# Mutating a minibinder against an anti-sigma-factor antagonist

The target is an anti-sigma-factor antagonist from Desulfonatronospira, possibly one domain of the full protein. Its site is largely helical, with nonpolar patches among polar side chains and glycine-containing loop at one edge.

Target sequence: MNNSMQQNDIQILKLTGDCSVQNATEVLQLFSQALETAQSLALDLSEVEKSDISLMQIICAAHQSFAAREKCIRLSGLPSEPVMETWKSGGFGQVCLFGREECLFKEVGVNG

Starting binder, 93 residues: NLRDLEKILKKIEETVGDLTAKELKKFAIKLFRDFLYFDFENGRIPSKKELEEFKDKFQKLNKESDKDKRKEAFMKLVKAIKKIIKKIKKAAN

A model of the two together, with the target as the first chain:
């Protein structure tokens, strides 16, 4: 029950178009704003048209920042093909500190 | 946070000669992720130039097949991150 925290809503962040390094500062700003206002963030990557390693790194860092604040971030659905290809080719499933898909989609503090 | 980042940098400087290509890639990913995490904790937004520099150096590292050149590429990436950390520390003080 989280009714005591009225600003604590599930927030949707939908990324579209070019989310490569060309626009990475804007993507970071969106995550920074979400980190300040959301207890749970649903990340929609289904309409990302262009991706590179900067997007993967931003997502992993945001995941860590949400976890550090006992906040939740998860994917709302299947990412677009460019995002999936960037994830696979970059080897991020092998090196993410919170595990592969489970770190991005799993609730922090399962036991506590 | 910054302390964890500096610990990783120190370990890298001590062990770079012993690291495989896969381990170097893993440390590069972890280093940049921890840098961005530190930025989030301090309300800092990395510049486009900083992000492009990491992308370019990471891609060069990831494509390099020669053992010695790979280590050199990795150390250039480490140096780039250290320079940014130094700039951040100056701004914070």
């Amino acid at each position: 029950m989280n009714n005591s925290m009225q600003q604590n809503d599930i927030q949707i962040l939908k990324l579209t178009g070019d989310c490569s390094v060309q626009n990475a500062t804007e993507v970071l700003q969106l995550f920074s704003q979400a980190l300040e206002t959301a207890q749970s963030l649903a990340l929609d990557l289904s309409e990302v048209e262009k991706s590179d390693i900067s997007l993967m790194q931003i997502i992993c860092a945001a995941h860590q920042s949400f976890a550090a604040r006992e906040k939740c971030i998860r994917l709302s659905g299947l990412p677009s093909e460019p995002v999936m290809e960037t994830w696979k080719s970059g080897g991020f499933g092998q090196v993410c500190l919170f595990g592969r898909e489970e770190c991005l989609f799993k609730e922090v503090g399962v036991n506590g | 946070n910054l302390r964890d980042l500096e610990k990783i940098l120190k370990k890298i400087e001590e062990t770079v000669g012993d690291l495989t290509a896969k381990e170097l890639k893993k440390f590069a990913i972890k280093l940049f992720r921890d840098f961005l995490y530190f930025d989030f904790e301090n309300g800092r937004i990395p510049s486009k130039k900083e992000l492009e520099e990491f992308k370019d150096k990471f891609q060069k590292l990831n494509k390099e097949s020669d053992k010695d050149k790979r280590k050199e590429a990795f150390m250039k990436l480490v140096k780039a991150i250290k320079k940014i950390i130094k700039k951040i520390k100056k701004a914070a003080n």

All structures and outcomes here are computed, so the verdicts reflect predicted interface scores rather than measured affinities. Each candidate carries mutations in the binder and is compared with the reference, the best design so far.

## Candidate 1

Lysine 30 to methionine, phenylalanine 32 to glutamate and glutamate 41 to threonine give a large predicted loss. No reliable complex emerges. The original residues touch target Leu97, touch Gln57 and form a salt bridge with Arg69, respectively, and any of these changes could matter.

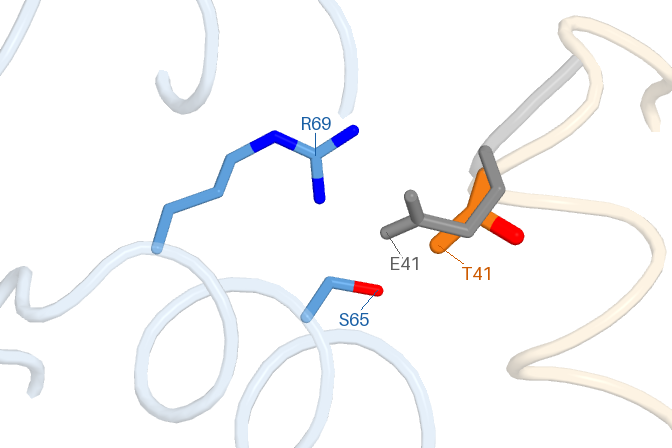
Glutamate 41 to threonine near target Ser65 and Arg69, with the old side chain gray, the new one orange and target residues blue. These views use one predicted model apiece and draw its polar contacts as dashes; the text counts only contacts that most of the models share.

## Candidate 2

Lysine 26 to glutamine with isoleucine 29 to arginine comes out about level. Arg29 keeps the backbone hydrogen bond to target Gln57 and the contact with Phe92, and adds a hydrogen bond to the Gly90 backbone. Both positions loosen their hold on target Val95, perhaps offsetting that bond. The starting design remains the reference.

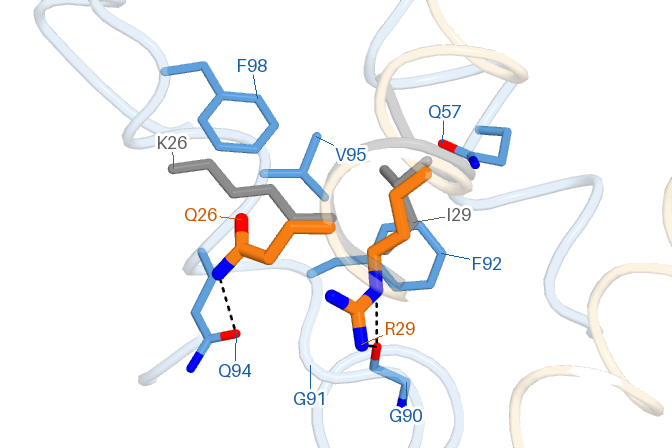
Isoleucine 29 to arginine and lysine 26 to glutamine near target Gly90, Phe92 and Val95.

## Candidate 3

With isoleucine 29 to valine and phenylalanine 40 to tyrosine, the design is far inferior by the score. Its placement is uncertain. Binder Phe40 sits among target Leu28, Phe31, Ser32, Ala61 and Ala62, a mostly nonpolar pocket that may resist an added hydroxyl. Valine also offers less reach toward target Phe92.

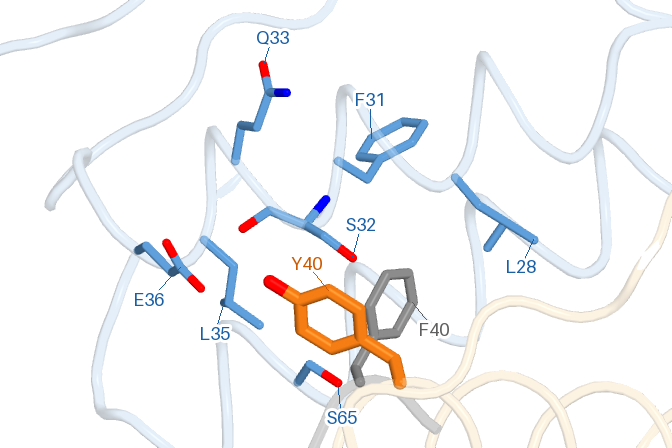
Phenylalanine 40 to tyrosine, overlaid on the reference pose near target Leu28, Phe31 and Ser32.

## Candidate 4

Lysine 30 to methionine, lysine 48 to arginine and leucine 51 to lysine come out far behind in the prediction. The binder finds no dependable position. Its Lys48 had hydrogen-bonded to target Gln22, while Leu51 covered Ala24 and Leu28, a greasy patch that would plausibly disfavor a charge.

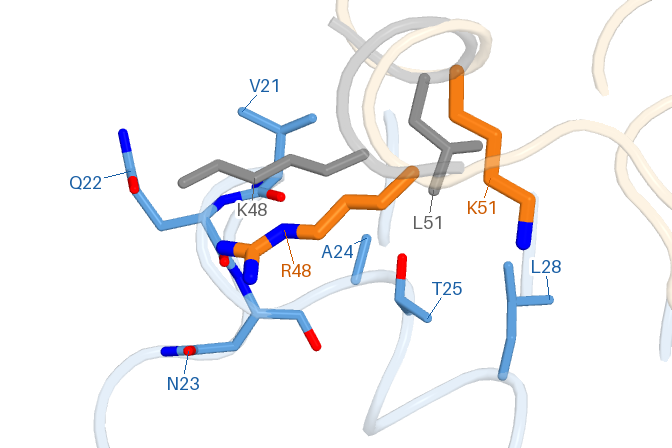
Leucine 51 to lysine and lysine 48 to arginine, overlaid on the reference pose near target Gln22, Ala24 and Leu28.

## Candidate 5

Lysine 25 to arginine, lysine 30 to valine and leucine 51 to arginine bring a large predicted loss. The docking is again unresolved. Binder Lys25 had bonded to the target's Gly90 backbone. A charge at 51 is suspect once more, but both such candidates also alter position 30.

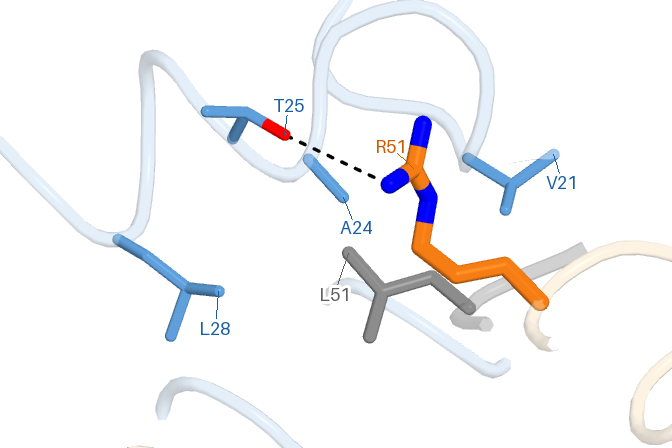
Leucine 51 to arginine near target Ala24 and Leu28.

## Candidate 6

Lysine 55 to threonine, on its own, is far superior by the score. The salt bridge to target Asp52 disappears, while contacts with Val21 and Ile53 persist. Binder Phe32 now reaches Ile53 too, although Ile45 and Pro46 give up some contact. A short, branched side chain probably fits this nonpolar spot better than lysine. This becomes the reference.

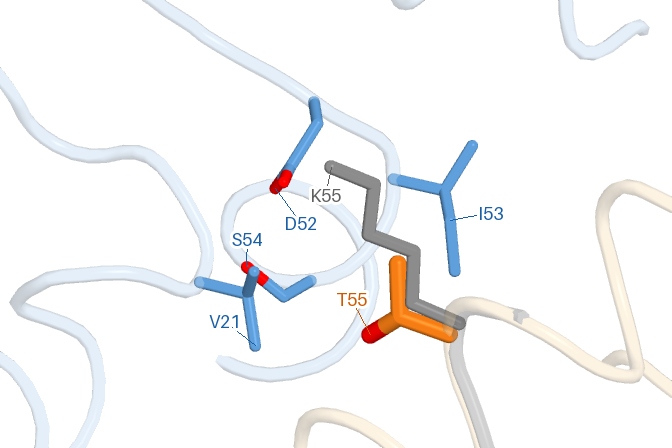
Lysine 55 to threonine near target Val21, Asp52 and Ile53.

## Candidate 7

Isoleucine 29 to arginine, tyrosine 37 to phenylalanine and asparagine 62 to glutamine yield a predicted gain. Arg29 trades target Val95 and Leu97 for a hydrogen bond to the Gly90 backbone, which the longer Gln62 also reaches. Phe37 keeps tyrosine's contacts with target Gln64, Ser65 and Ala68, suggesting that the hydroxyl is dispensable. All three carry forward, with the credit undivided.

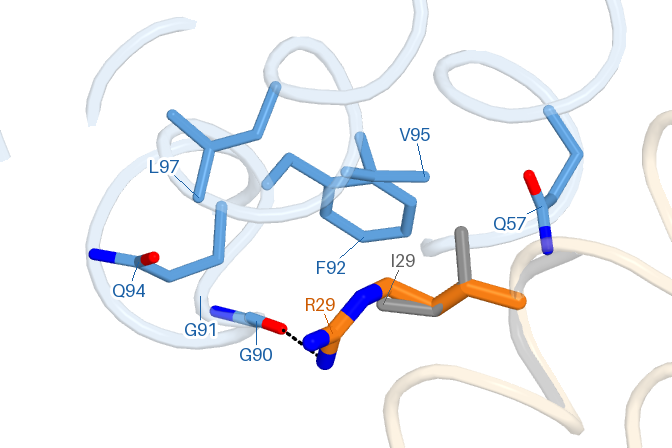
Isoleucine 29 to arginine near target Gln57, Gly90 and Phe92.

## Candidate 8

Leucine 31 to isoleucine plus threonine 55 to valine comes out ahead in the prediction. Valine swaps a hydroxyl for a methyl, keeps target Val21 and Ile53, and adds Ser54. Position 31 makes no lasting target contact, though it could act through the fold. Both enter the reference.

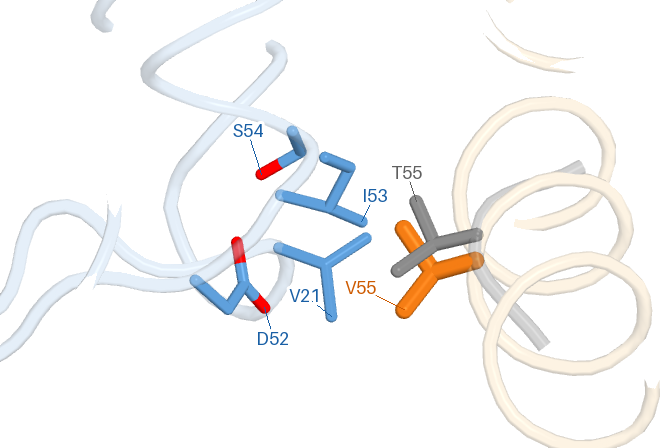
Threonine 55 to valine near target Val21, Ile53 and Ser54.

## Candidate 9

Arginine 33 to tryptophan and leucine 36 to tryptophan produce a large predicted loss. No trustworthy pose remains. Binder Arg33 had lain over target Cys60 and Ala61 and bonded to Gln64, with Leu36 against Gln57 and Ile58. Two indoles are probably too bulky for this helix-to-helix contact.

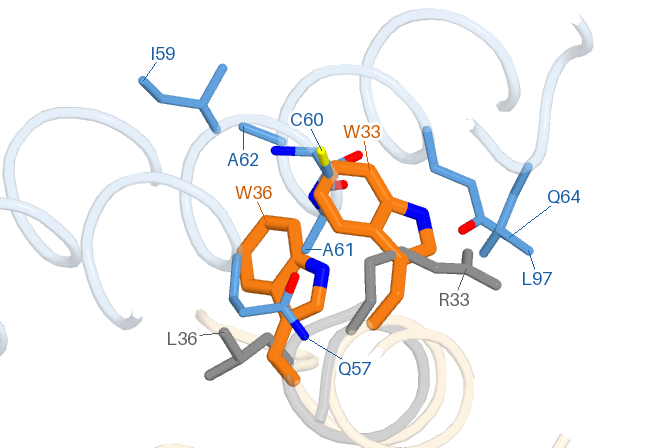
Arginine 33 and leucine 36 to tryptophan, overlaid on the reference pose near target Gln57, Cys60 and Gln64.

## Candidate 10

The pairing of phenylalanine 40 to leucine with proline 46 to valine is inferior by the score. Leucine still fills the pocket, but Val46 lacks proline's contact with target Leu28. The pose shifts, and binder Arg29 exchanges its bonds to target Gln57 and Gly90 for one to Gly91. Losing proline's rigidity may unsettle the loop.

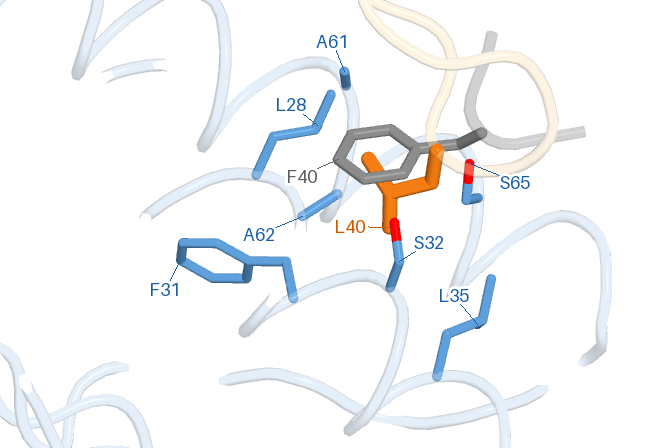
Phenylalanine 40 to leucine near target Leu28, Leu35 and Ala62.

## Candidate 11

Glutamate 41 to glutamine, glycine 43 to lysine and phenylalanine 58 to glutamine come out ahead in the prediction. Gln41 forfeits the bonds to target Ser65 and Arg69, but Lys43 creates a salt bridge with target Glu36. Gln58 still touches target Ile53 and adds a hydrogen bond to Gln57. The new pairings may outweigh the old, and all three are kept.

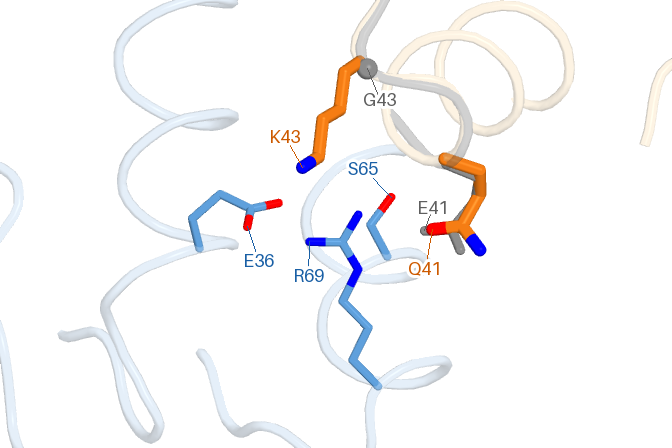
Glutamate 41 to glutamine and glycine 43 to lysine near target Glu36, Ser65 and Arg69.

## Candidate 12

Aspartate 34 to serine, leucine 36 to glutamate, lysine 43 to arginine and glutamine 58 to arginine are together far inferior by the score. The complex is poorly defined. Burying a carboxylate where binder Leu36 met target Ile58 is a plausible cause, as is crowding Ile53 and Gln57 with arginine.

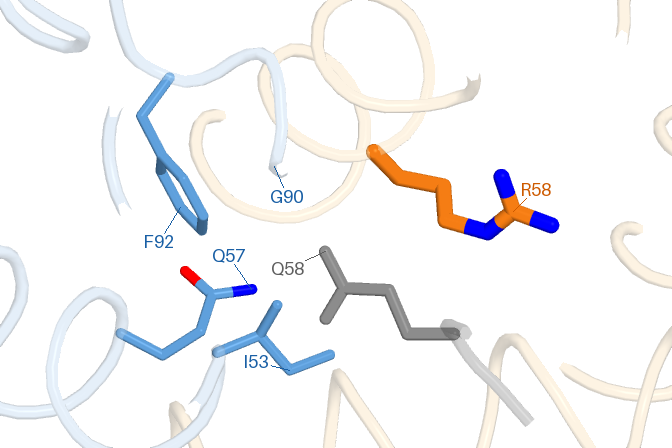
Glutamine 58 to arginine, overlaid on the reference pose near target Ile53 and Gln57.

## Candidate 13

Lysine 43 to arginine, isoleucine 45 to leucine, lysine 48 to phenylalanine and glutamine 62 to tyrosine mean a large predicted loss. No convincing arrangement appears. Phenylalanine cannot reproduce lysine's hydrogen bond to target Gln22, tyrosine may not fit at Gly90, and leucine reshapes the contact with Thr25, Leu28 and Gln29.

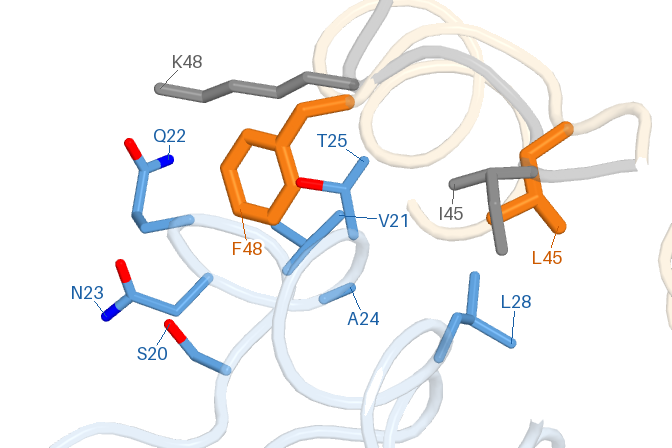
Lysine 48 to phenylalanine and isoleucine 45 to leucine, overlaid on the reference pose near target Gln22, Thr25 and Leu28.

## Candidate 14

Phenylalanine 40 to leucine, valine 55 to threonine, lysine 71 to leucine and isoleucine 84 to valine prove superior by the score. Leu40 keeps most of the pocket but loses target Phe31 and a backbone bond to Arg69, and Thr55 lets go of Ile53. Binder Leu51 gains target Thr25, while 71 and 84 lie off the interface. These contacts hardly explain the gain, but leucine's acceptability here casts suspicion on the proline mutation in candidate 10. All four carry forward.

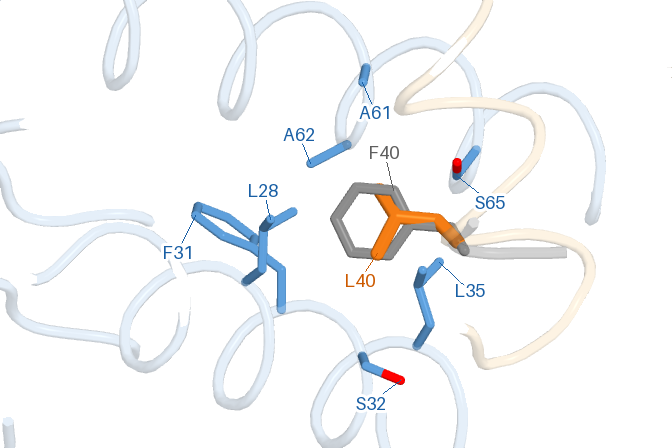
Phenylalanine 40 to leucine near target Leu28, Phe31 and Leu35.

## Candidate 15

Lysine 22 to glutamate, proline 46 to isoleucine, leucine 77 to histidine and isoleucine 85 to phenylalanine come out far behind in the prediction. Ile46 only grazes target Leu28, and binder Ile45 loses target Thr25, Leu28 and Gln29. This again suggests that proline positions the loop, although the other mutations, all away from the target, could disturb the fold.

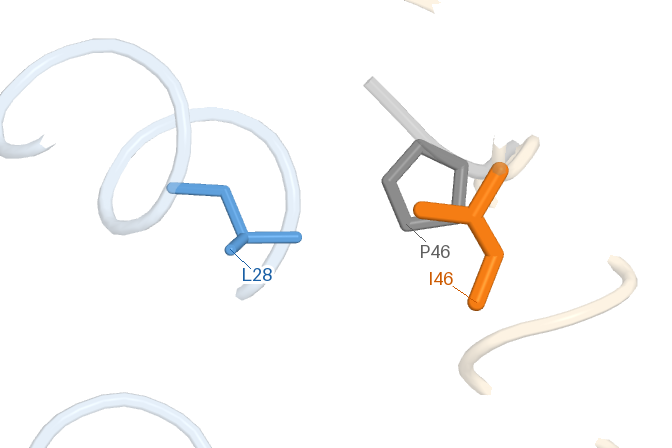
Proline 46 to isoleucine beside target Leu28.

## Candidate 16

Alanine 28 to valine, arginine 29 to tyrosine, arginine 33 to glutamate and leucine 36 to isoleucine incur a large predicted loss. Tyr29 gains target Val95 and Leu97, Glu33 pairs with Arg100, and Ile36 adds Ala61. However, hydrogen bonds to target Gln57 and Gln64 vanish, as does binder Gln62's bond to Gly90. The new contacts apparently cannot compensate.

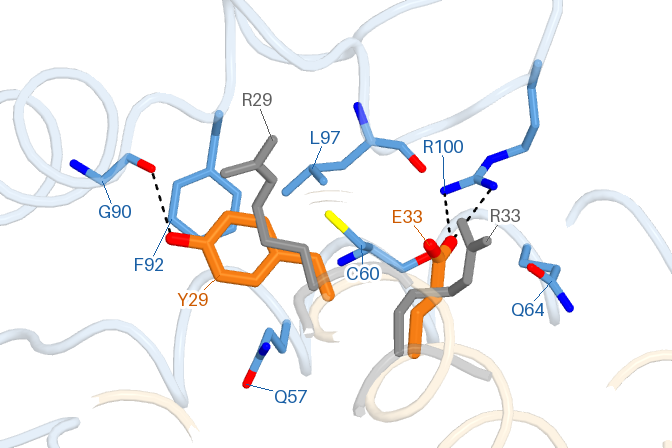
Arginine 29 to tyrosine and arginine 33 to glutamate near target Gln57, Gln64 and Arg100.

## Candidate 17

Glutamine 58 to aspartate with glutamine 62 to leucine is far inferior by the score. The pose cannot be trusted. Leucine's side chain cannot bond to the target's Gly90 backbone, and the shorter, charged aspartate may miss Gln57 while sitting poorly beside Ile53.

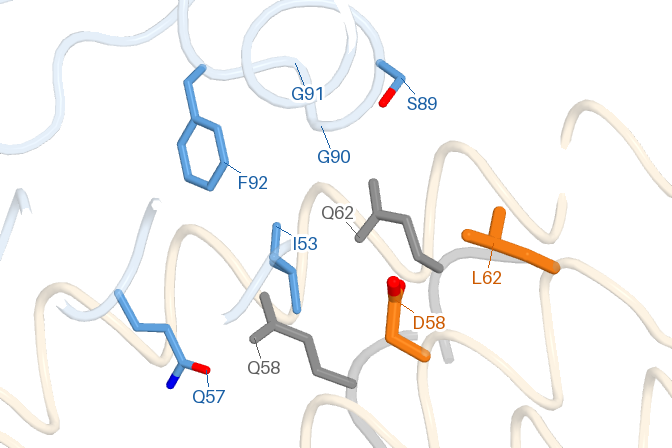
Glutamine 58 to aspartate and glutamine 62 to leucine near target Ile53, Gln57 and Gly90.

## Candidate 18

Arginine 29 to lysine, glutamate 52 to glutamine and glutamine 59 to arginine leave the prediction essentially unchanged. Lys29 keeps the bonds to target Gln57 and Gly90 and adds one to Gly91. Gln52 bonds to target Gln22 as binder Lys48 lets go, and Arg59 still touches Ile53. These look like even trades, and the reference stands.

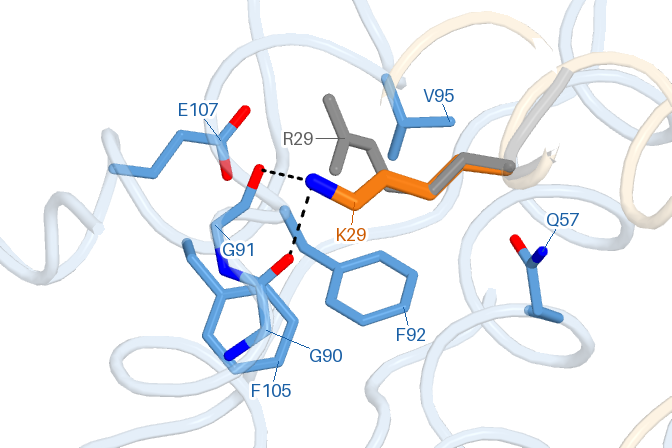
Arginine 29 to lysine near target Gly90, Gly91 and Phe92.

## Candidate 19

Lysine 26 to glutamate, arginine 29 to asparagine, phenylalanine 37 to leucine and leucine 51 to asparagine come out far behind in the prediction. No credible complex forms. Asn29 may fall short of target Gly90, Leu37 offers less surface to Gln64 and Ala68, and Asn51 brings polarity to Ala24 and Leu28.

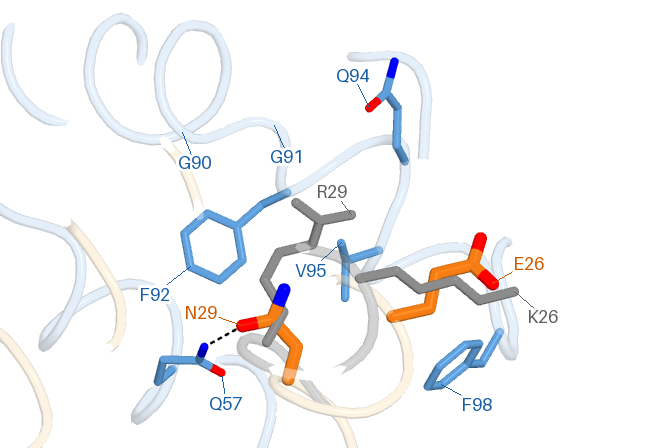
Arginine 29 to asparagine and lysine 26 to glutamate near target Gly90, Phe92 and Val95.

## What the target wants

The best design is candidate 14, far ahead of the start in the prediction and with a confidently modelled interface.

Final sequence: NLRDLEKILKKIEETVGDLTAKELKKFARKIFRDFLFFDLQNKRIPSKKELEEFTDKQQKLQKESDKDKRLEAFMKLVKAIKKVIKKIKKAAN

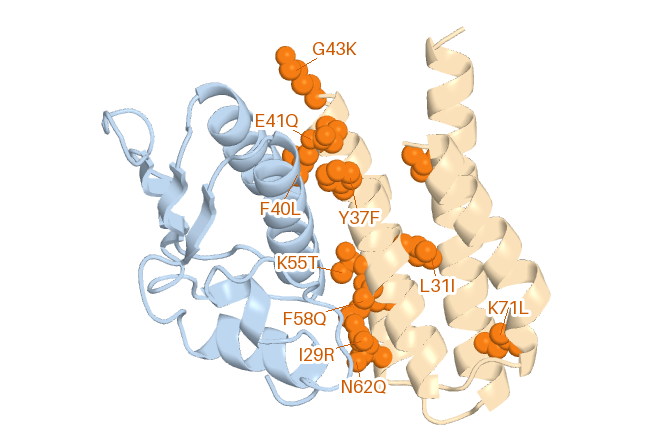
The final complex, with the target pale blue, the binder pale orange and side chains that differ from the start as orange spheres.

The predictions favor a nonpolar center. Binder Leu36 rests on target Ile58, Phe37 lies by Ala68, and leucine or phenylalanine at 40 fills the pocket lined by Leu28, Leu35 and Ala62. Binder Ile45, Pro46 and Leu51 surround target Leu28. The clearest preference is at 55, where a short, branched residue suits target Val21 better than lysine does.

Around that center they favor long polar side chains: arginine or lysine at 29 and glutamine at 62 for the target's Gly90 backbone, Arg33 for Gln64, Gln58 for Gln57, Lys43 for Glu36 and Lys48 for Gln22.

They argue against charge or great bulk at 36, tyrosine at 40, polar residues at 51, replacing Pro46 and giving up the hydrogen bonds at 58 and 62. Each warning comes from combined mutations, so it remains an inference.